Fitting a helical minibinder to the sheet of a YbjN domain

An exposed β-sheet poses a mixed chemical problem. Its hydrophobic side chains lie beside charged and polar ones, so a binder must cover the former without burying the latter unpartnered. The target here was such a surface, on a bacterial YbjN domain-containing protein.

Target sequence: MAEIKELKSVCDTVSRALKSMSSEELIVSRLDFGENTEGYRWELYRGTVPFWVDLMRFNGQLDLLVAYSIMFRIPESFDEKRERELYRFLLDLNDFSRSWDTKFFIKDRTVVLCAGRSGDEISERSAKYLVDSFSRMAQVLSMKVGEKFPGLLEFIVKEEEDK

Starting binder: MAKLILEFFKSIAKDEETKKLLEEIYEKYKDSYGTKEGRQKFFEAIMKVSQKDLADFLADKYFL

A model of the two together, with the target as the first chain:
Amino acid sequence: MAEIKELKSVCDTVSRALKSMSSEELIVSRLDFGENTEGYRWELYRGTVPFWVDLMRFNGQLDLLVAYSIMFRIPESFDEKRERELYRFLLDLNDFSRSWDTKFFIKDRTVVLCAGRSGDEISERSAKYLVDSFSRMAQVLSMKVGEKFPGLLEFIVKEEEDK
Amino acid sequence: MAKLILEFFKSIAKDEETKKLLEEIYEKYKDSYGTKEGRQKFFEAIMKVSQKDLADFLADKYFL
């Protein structure tokens, strides 16, 4: 028999896991996601690029821990061939990330990196693994996409030029 | 990046009123985005308006 843990206790566990991931103060928000959904959000940064970790409890029974970042938008100037090459490249990266819940998806030309796990087994170790995996994949994307598709990441890089 | 964030949240929004609110938030904060405070206020406003839509979208990725 497994009892569902207090949400605050899970929040504290996740916060401990995340403290090693940020050089800045950890920003935590309590969130109300509507009917029967509540949670917490951590805001973290890779340089000046934000990513978020959400702990969501649905209907008091099921927890989801998700790390996510909005990576880039597919330029409208890409022709069908170039889009197909990008789609295949992203699929190959998903396949390469074989042991982790980290994946790219596309919503209306926006490429999002996401990693999630069921909350039934959220521990300090599993939360840390999830976010470490996410951070590593985000770094791989920045490096490989910049090399293969010059110009796609300019929206991200522009912020660093502003100092 | 502010525009990238705006376009994503518009794309998951369920109704046009939410999309209009997101545009207003973008216009209000786009010029202060270069500061940490400006970015944090922008993200806070975007997330507050999009709270349910985002939760629904993320849940769909992991519960289907």
């Amino acid at each position: 028999m497994a009892e569902i843990k207090e949400l605050k206790s899970v929040c504290d566990t996740v916060s401990r896991a995340l403290k090693s991931m940020s050089s800045e103060e950890l920003i935590v928000s309590r969130l109300d996601f509507g009917e029967n959904t509540e949670g917490y959000r951590w805001e973290l940064y890779r340089g000046t690029v934000p990513f978020w970790v959400d702990l969501m409890r649905f209907n008091g029974q099921l927890d989801l821990l998700v790390a996510y970042s909005i990576m880039f938008r597919i330029p409208e100037s890409f022709d069908e061939k170039r889009e197909r090459e990008l789609y295949r490249f992203l699929l190959d990266l998903n396949d390469f990330s074989r042991s982790w819940d980290t994946k790219f998806f596309i919503k209306d030309r926006t490429v999002v990196l996401c990693a999630g796990r069921s909350g039934d087994e959220i521990s300090e170790r599993s939360a840390k693994y999830l976010v470490d995996s996410f951070s590593r994949m985000a770094q791989v994307l920045s490096m490989k996409v910049g090399e293969k598709f010059p110009g796609l990441l300019e929206f991200i890089v522009k912020e660093e030029e502003d100092k | 990046m502010a525009k990238l964030i705006l376009e994503f949240f518009k794309s998951i929004a369920k109704d046009e009123e939410t999309k209009k609110l997101l545009e207003e938030i973008y216009e209000k904060y786009k010029d202060s985005y270069g500061t940490k405070e400006g970015r944090q206020k922008f993200f806070e406003a975007i997330m507050k308006v999009s709270q349910k839509d985002l939760a629904d979208f993320l849940a769909d990725k992991y519960f289907l």

All structures and outcomes below came from prediction, and none was measured at the bench.

The 64-residue binder began with helix 1 against target I70, R73, K107 and V112. Helix 3 ran across the sheet, from target W52 past Y68 to V66 and G116. At each step, a script made one or two swaps in the running best.

Step 1. After F8Y/F9N, the binder showed a predicted loss in affinity relative to the running best, still the starting design. In helix 1, F8 had rested on target I70, K107, T110 and V112. Y8 lost K107, N9 gave up a faint contact with target I70, and the pose shifted. A hydroxyl may suit this largely nonpolar patch poorly, but either swap could have been responsible. Both were discarded.

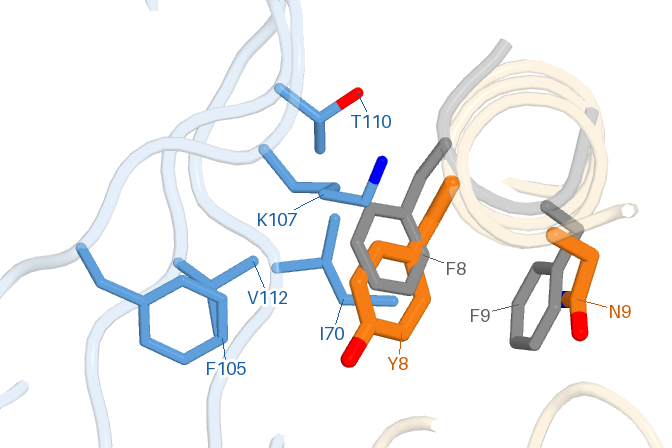
F8Y/F9N near target I70, K107, T110 and V112, with old side chains gray, new ones orange and target residues blue. Throughout, dashed lines are the polar contacts of just the one model drawn; the text goes by what most predictions agree on, which may be fewer bonds.

Step 2. In silico, Y62F left affinity about unchanged. Near the end of helix 3, Y62 had packed on target L64, V66, K103, C114 and G116 and hydrogen-bonded to the G116 backbone. F62 lost the bond but kept the packing and added target A115, suggesting that the ring mattered more than the hydroxyl. The starting design stayed.

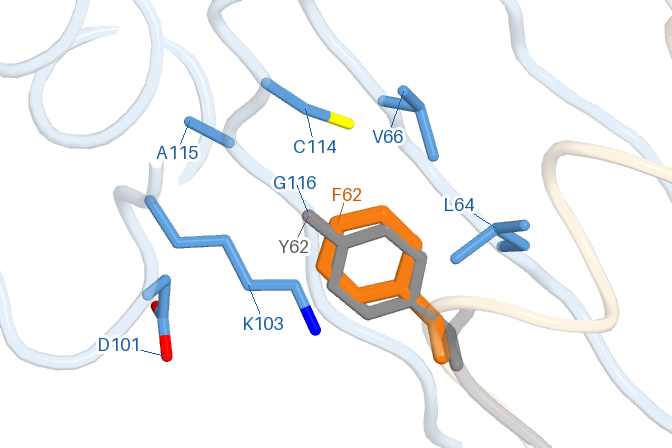
Y62F beside target L64, V66, C114 and G116.

Step 3. Predicted binding, given F8L, dropped. The binder no longer settled into a reliable pose, so its new contacts could not be read. Leucine is hydrophobic too, but probably lacked the breadth of the ring that had spanned target I70 to V112. F8 was retained.

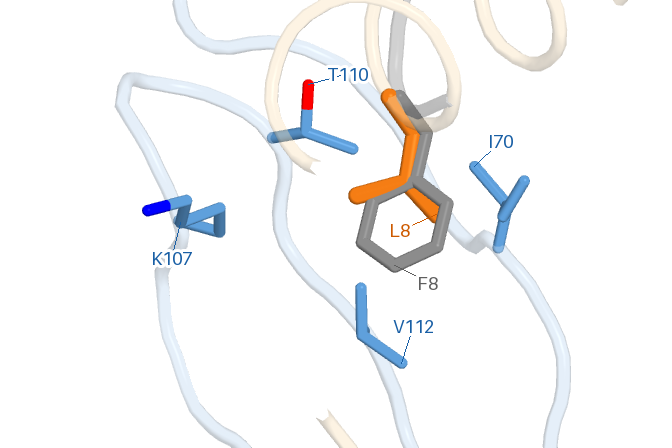
F8L among target I70, K107, T110 and V112.

Step 4. With Y62T in place, modelled binding was weaker than for the running best. Threonine reached only target L64 and G116, losing V66, K103, C114 and the backbone hydrogen bond. Since phenylalanine had managed without that bond, lost packing was the likelier cause. The swap was rejected.

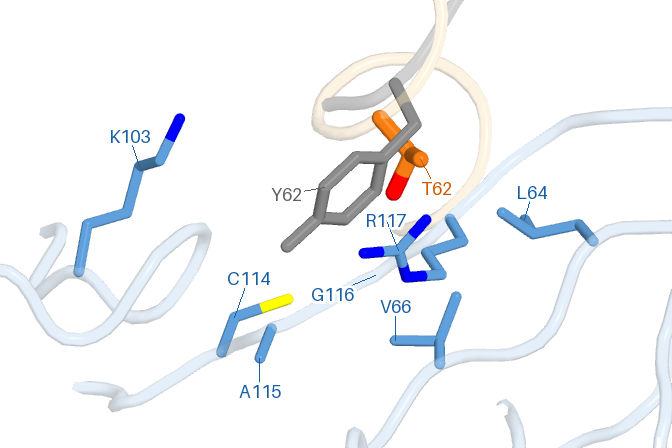
Y62T near target L64, V66, C114 and G116.

Step 5. The F8Y/I12P form was predicted to grip the target far less tightly. No dependable pose emerged. Both original residues had touched target K107, and proline, lacking an amide hydrogen, may also have disrupted helix 1. The effects could not be separated, and neither swap survived.

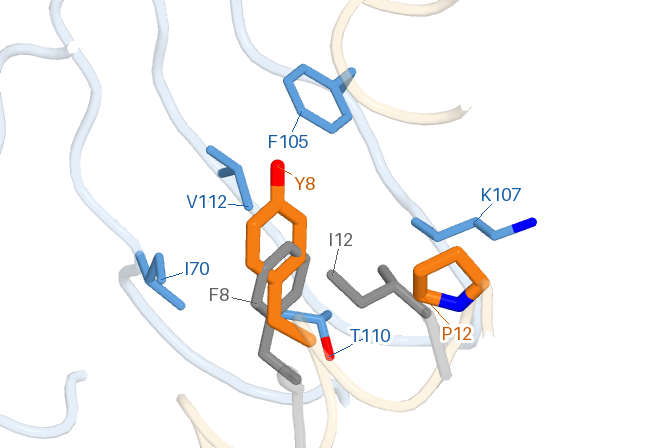
F8Y/I12P with target I70, F105, K107 and V112.

Step 6. After E44D/L54Y, the binder showed a computed gain in affinity. In helix 3, L54 had simply leaned on target Y68. Y54 kept that contact, packed on target D54, and hydrogen-bonded to target R41, D54 and Y68. Binder D44 only brushed target S29, where E44 had made no lasting contact, and binder E7 gained a salt bridge to target R73. Giving the sheet's polar cluster a partner was the plausible explanation, although L54Y was never tried alone. The pair became the running best.

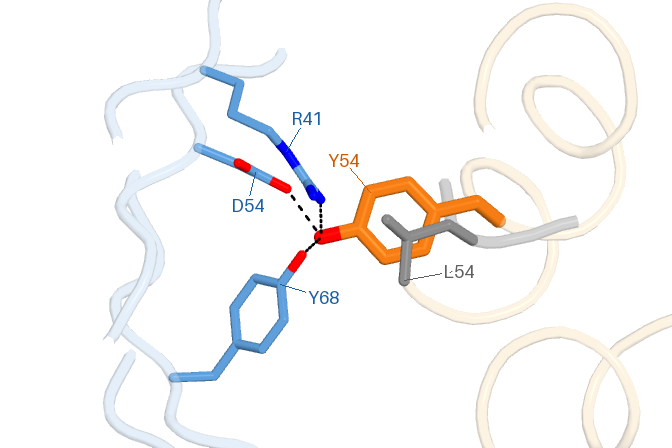
L54Y with target R41, D54 and Y68.

Step 7. In silico, K61L lowered affinity. Either side chain at this helix 3 position packed on target F105, so extra hydrophobicity brought no new partner. Nearby, binder F8 lost target F105, while binder S11 and F57 lost their hydrogen bond and packing, respectively, with target K107. That loosening may explain the result. K61 stayed.

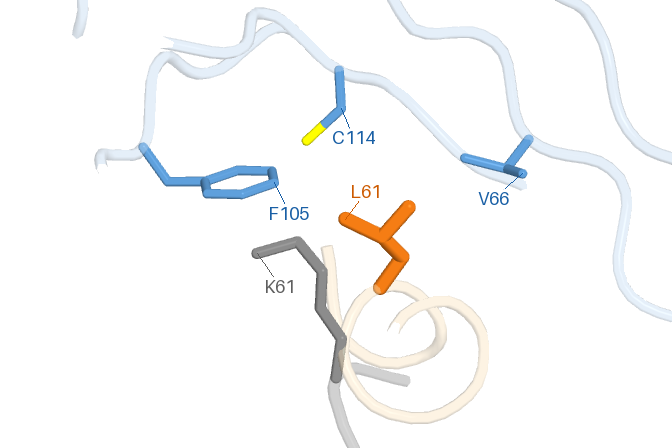
K61L beside target V66, F105 and C114.

Step 8. Predicted binding, given L4F/K36T, dropped steeply. In helix 1, L4 had nestled against target I70, M71, F72 and R73, while K36 in helix 3 had touched target I27. The variant had no trustworthy pose, leaving it unclear whether the bulkier ring or the shortened side chain was to blame. Both swaps were dropped.

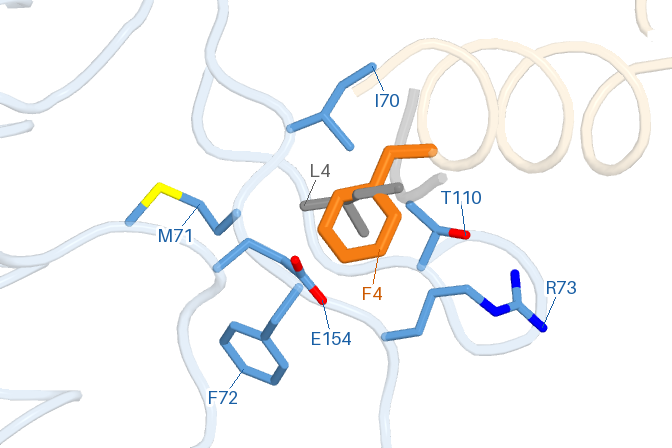
L4F near target I70, M71, F72 and R73.

Step 9. With F43M/Y62F in place, modelled binding was about the same as for the running best. In helix 3, methionine packed on target W52 as phenylalanine had, so a flexible hydrophobe seemed acceptable there. F62 kept target L64, V66 and G116 and added C114, while binder E7 lost its salt bridge. The running best did not change.

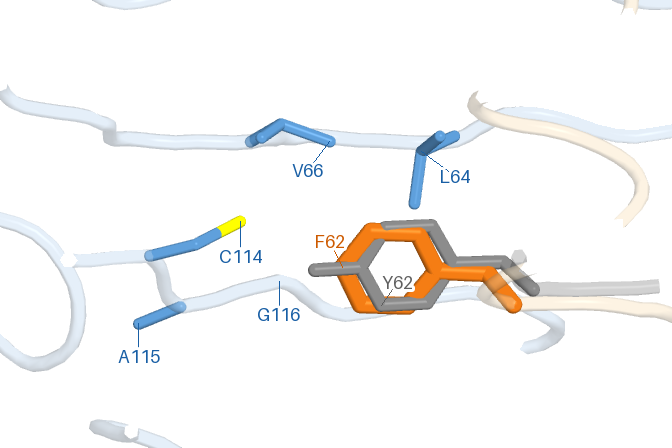
Y62F against target L64, V66, C114 and G116.

Step 10. The L58W/Y62F form was predicted to grip the target more tightly. In the running best, helix 3 residue L58 had touched target M56 and L64. The broad indole of W58 left L64 but covered target M56, V66, Y68, F105 and C114, and F62 packed as in step 9. Because Y62F had brought no gain before, the tryptophan probably supplied this one by filling out the hydrophobic center of the site. Both swaps were carried forward.

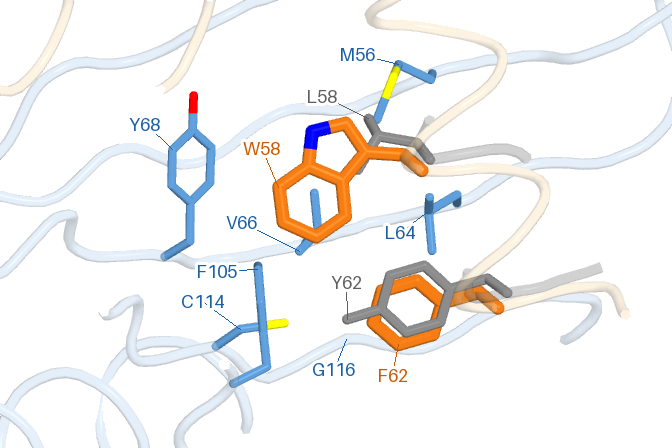
L58W/Y62F over target M56, L64, V66, Y68, F105 and C114.

Step 11. After F43Y/W58L, the binder showed a predicted loss in affinity. Y43 kept the contacts of F43 with target R41 and W52 and added a hydrogen bond to target Y68. L58, however, reached only target L64, and binder Y54 lost its bond to target R41. This fitted the case for tryptophan, though F43Y could have contributed. Neither swap was kept.

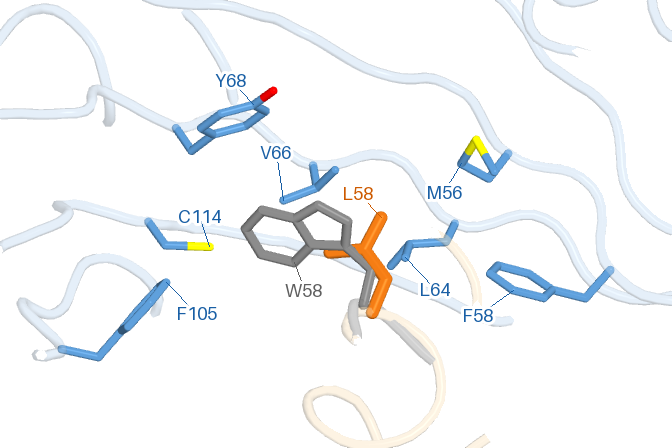
W58L near target M56, L64, V66, Y68 and F105.

Step 12. In silico, E7Y/Y54K did not appreciably alter affinity. In helix 1, Y7 still lay against target R73 but could not form the salt bridge. K54 replaced the tyrosine's hydrogen bonds and wider packing with a salt bridge to target D54, and binder D44 paired with target R41. The new charge pairs may have offset the losses. The running best stood.

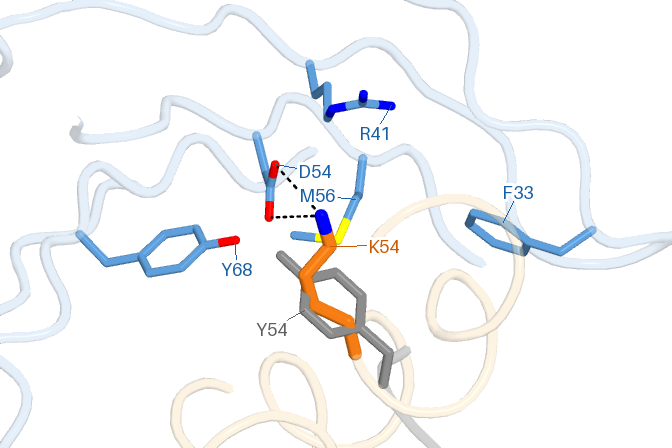
Y54K facing target F33, R41, D54 and Y68.

Step 13. Predicted binding, given Q51K, rose. In helix 3, Q51 had packed on target F33, whereas K51 only grazed target D32 and F33. The binder's terminal L64 gained contacts with target F58, L62 and L64, though some contacts elsewhere faded. A positive charge near target D32 might have helped, but no salt bridge appeared, and the contacts did not clearly explain the gain. Q51K joined the running best.

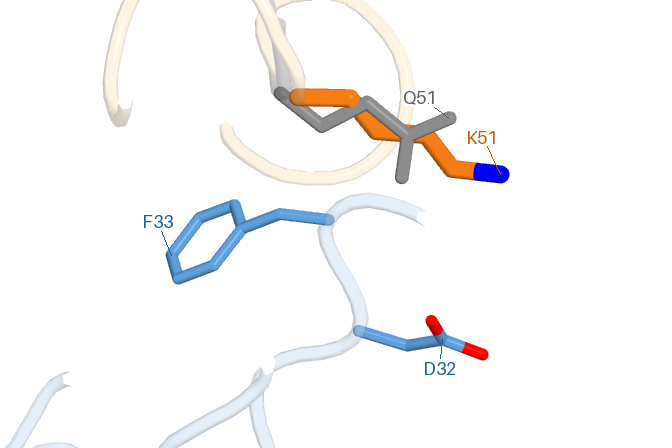
Q51K next to target D32 and F33.

Step 14. With Y54F/K61L in place, modelled binding was weaker. F54 packed on target F33, D54 and Y68 but, without the hydroxyl, lost the hydrogen bonds to the polar cluster. L61 again touched only target F105. Since K61L had been unfavorable alone, the cost of removing the hydroxyl remained uncertain. Both were rejected.

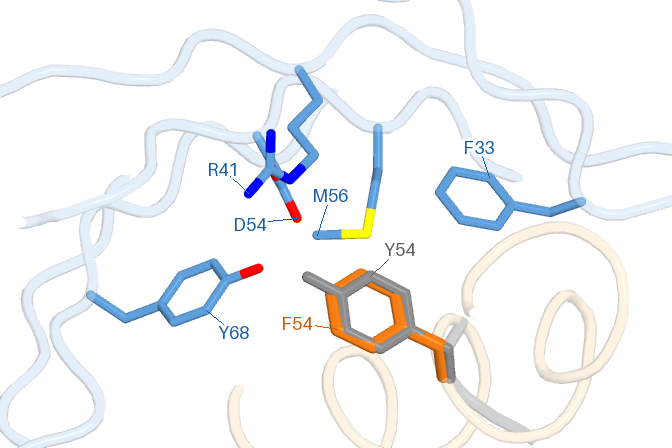
Y54F among target F33, R41, D54 and Y68.

Step 15. The Q40K form was predicted to grip the target about as tightly as the running best. In helix 3, Q40 had skimmed target I27 and S29. K40 packed on I27 and hydrogen-bonded to S29 and the target V28 backbone, but binder L64 lost target F58 and L62. Exposed hydrogen bonds often gain little because they replace bonds to water, which may have applied here. Q40 stayed.

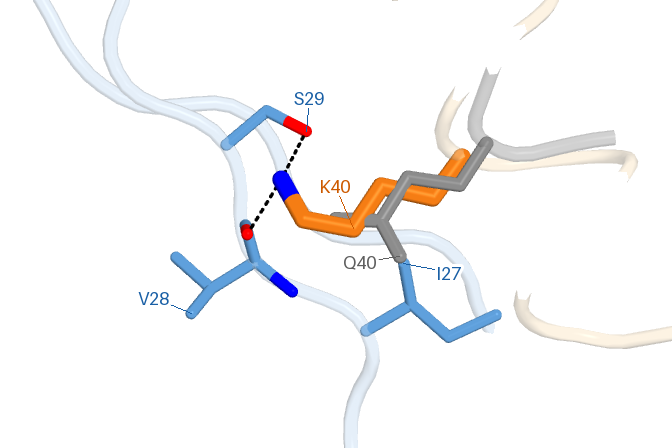
Q40K beside target I27, V28 and S29.

Step 16. After F8N/A55L, the binder showed a large predicted loss in affinity. Small, polar N8 kept target I70 and T110 but lost F105 and V112, and binder S11 lost its backbone hydrogen bond to target K107. In helix 3, L55 touched target T37 and F58 in place of F33. Uncovering the hydrophobic patch under helix 1 was a likely cause, though A55L may have added to it. Neither was adopted.

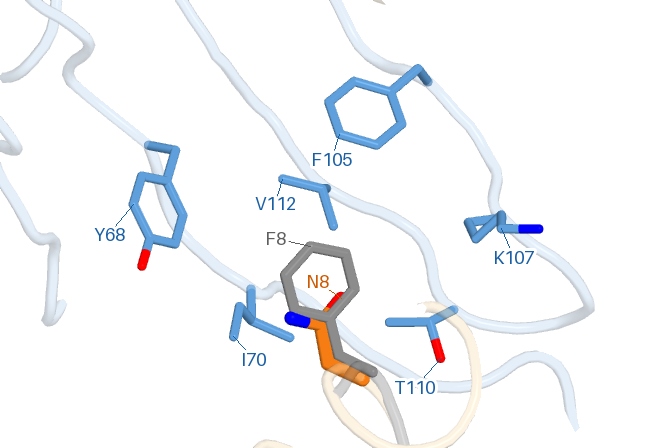
F8N near target I70, F105, T110 and V112.

The best design overall came from step 13 and carried E44D/Q51K/L54Y/L58W/Y62F. It was predicted to bind far better than the starting design, with a confidently modelled interface.

Final binder: MAKLILEFFKSIAKDEETKKLLEEIYEKYKDSYGTKEGRQKFFDAIMKVSKKDYADFWADKFFL

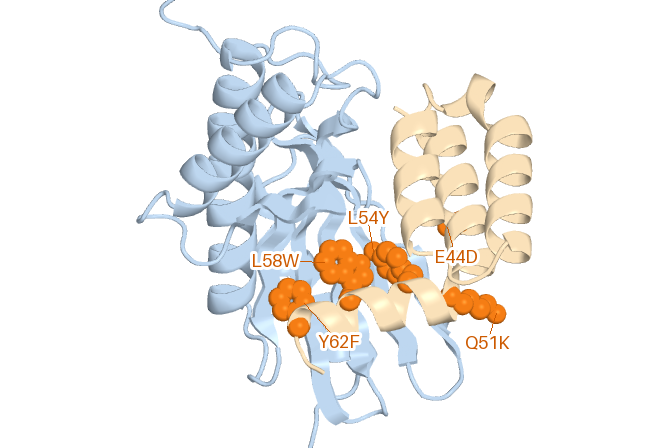
The final complex, with the target pale blue, the binder pale orange and the side chains that differ from the start as orange spheres.

For this target, the predictions favored aromatic coverage of the sheet's hydrophobic patches: binder F8 over target I70, F105 and V112, binder W58 over target M56, V66, Y68 and F105, and a ring, tyrosine or phenylalanine, at binder position 62 beside target L64 and G116. At binder position 54 they favored a polar group able to reach target D54, with tyrosine in the best design and lysine comparable within a paired change. Lysine was preferred at binder positions 51 and 61, and position 43 appeared to accept either phenylalanine or methionine against target W52.

The predictions disfavored shrinking the side chains at binder positions 58 and 62, placing leucine at 61, and every tested variant that replaced F8. The combinations containing I12P or L4F/K36T were also ones to avoid, and extra hydrogen bonds at the rim brought no predicted gain in themselves.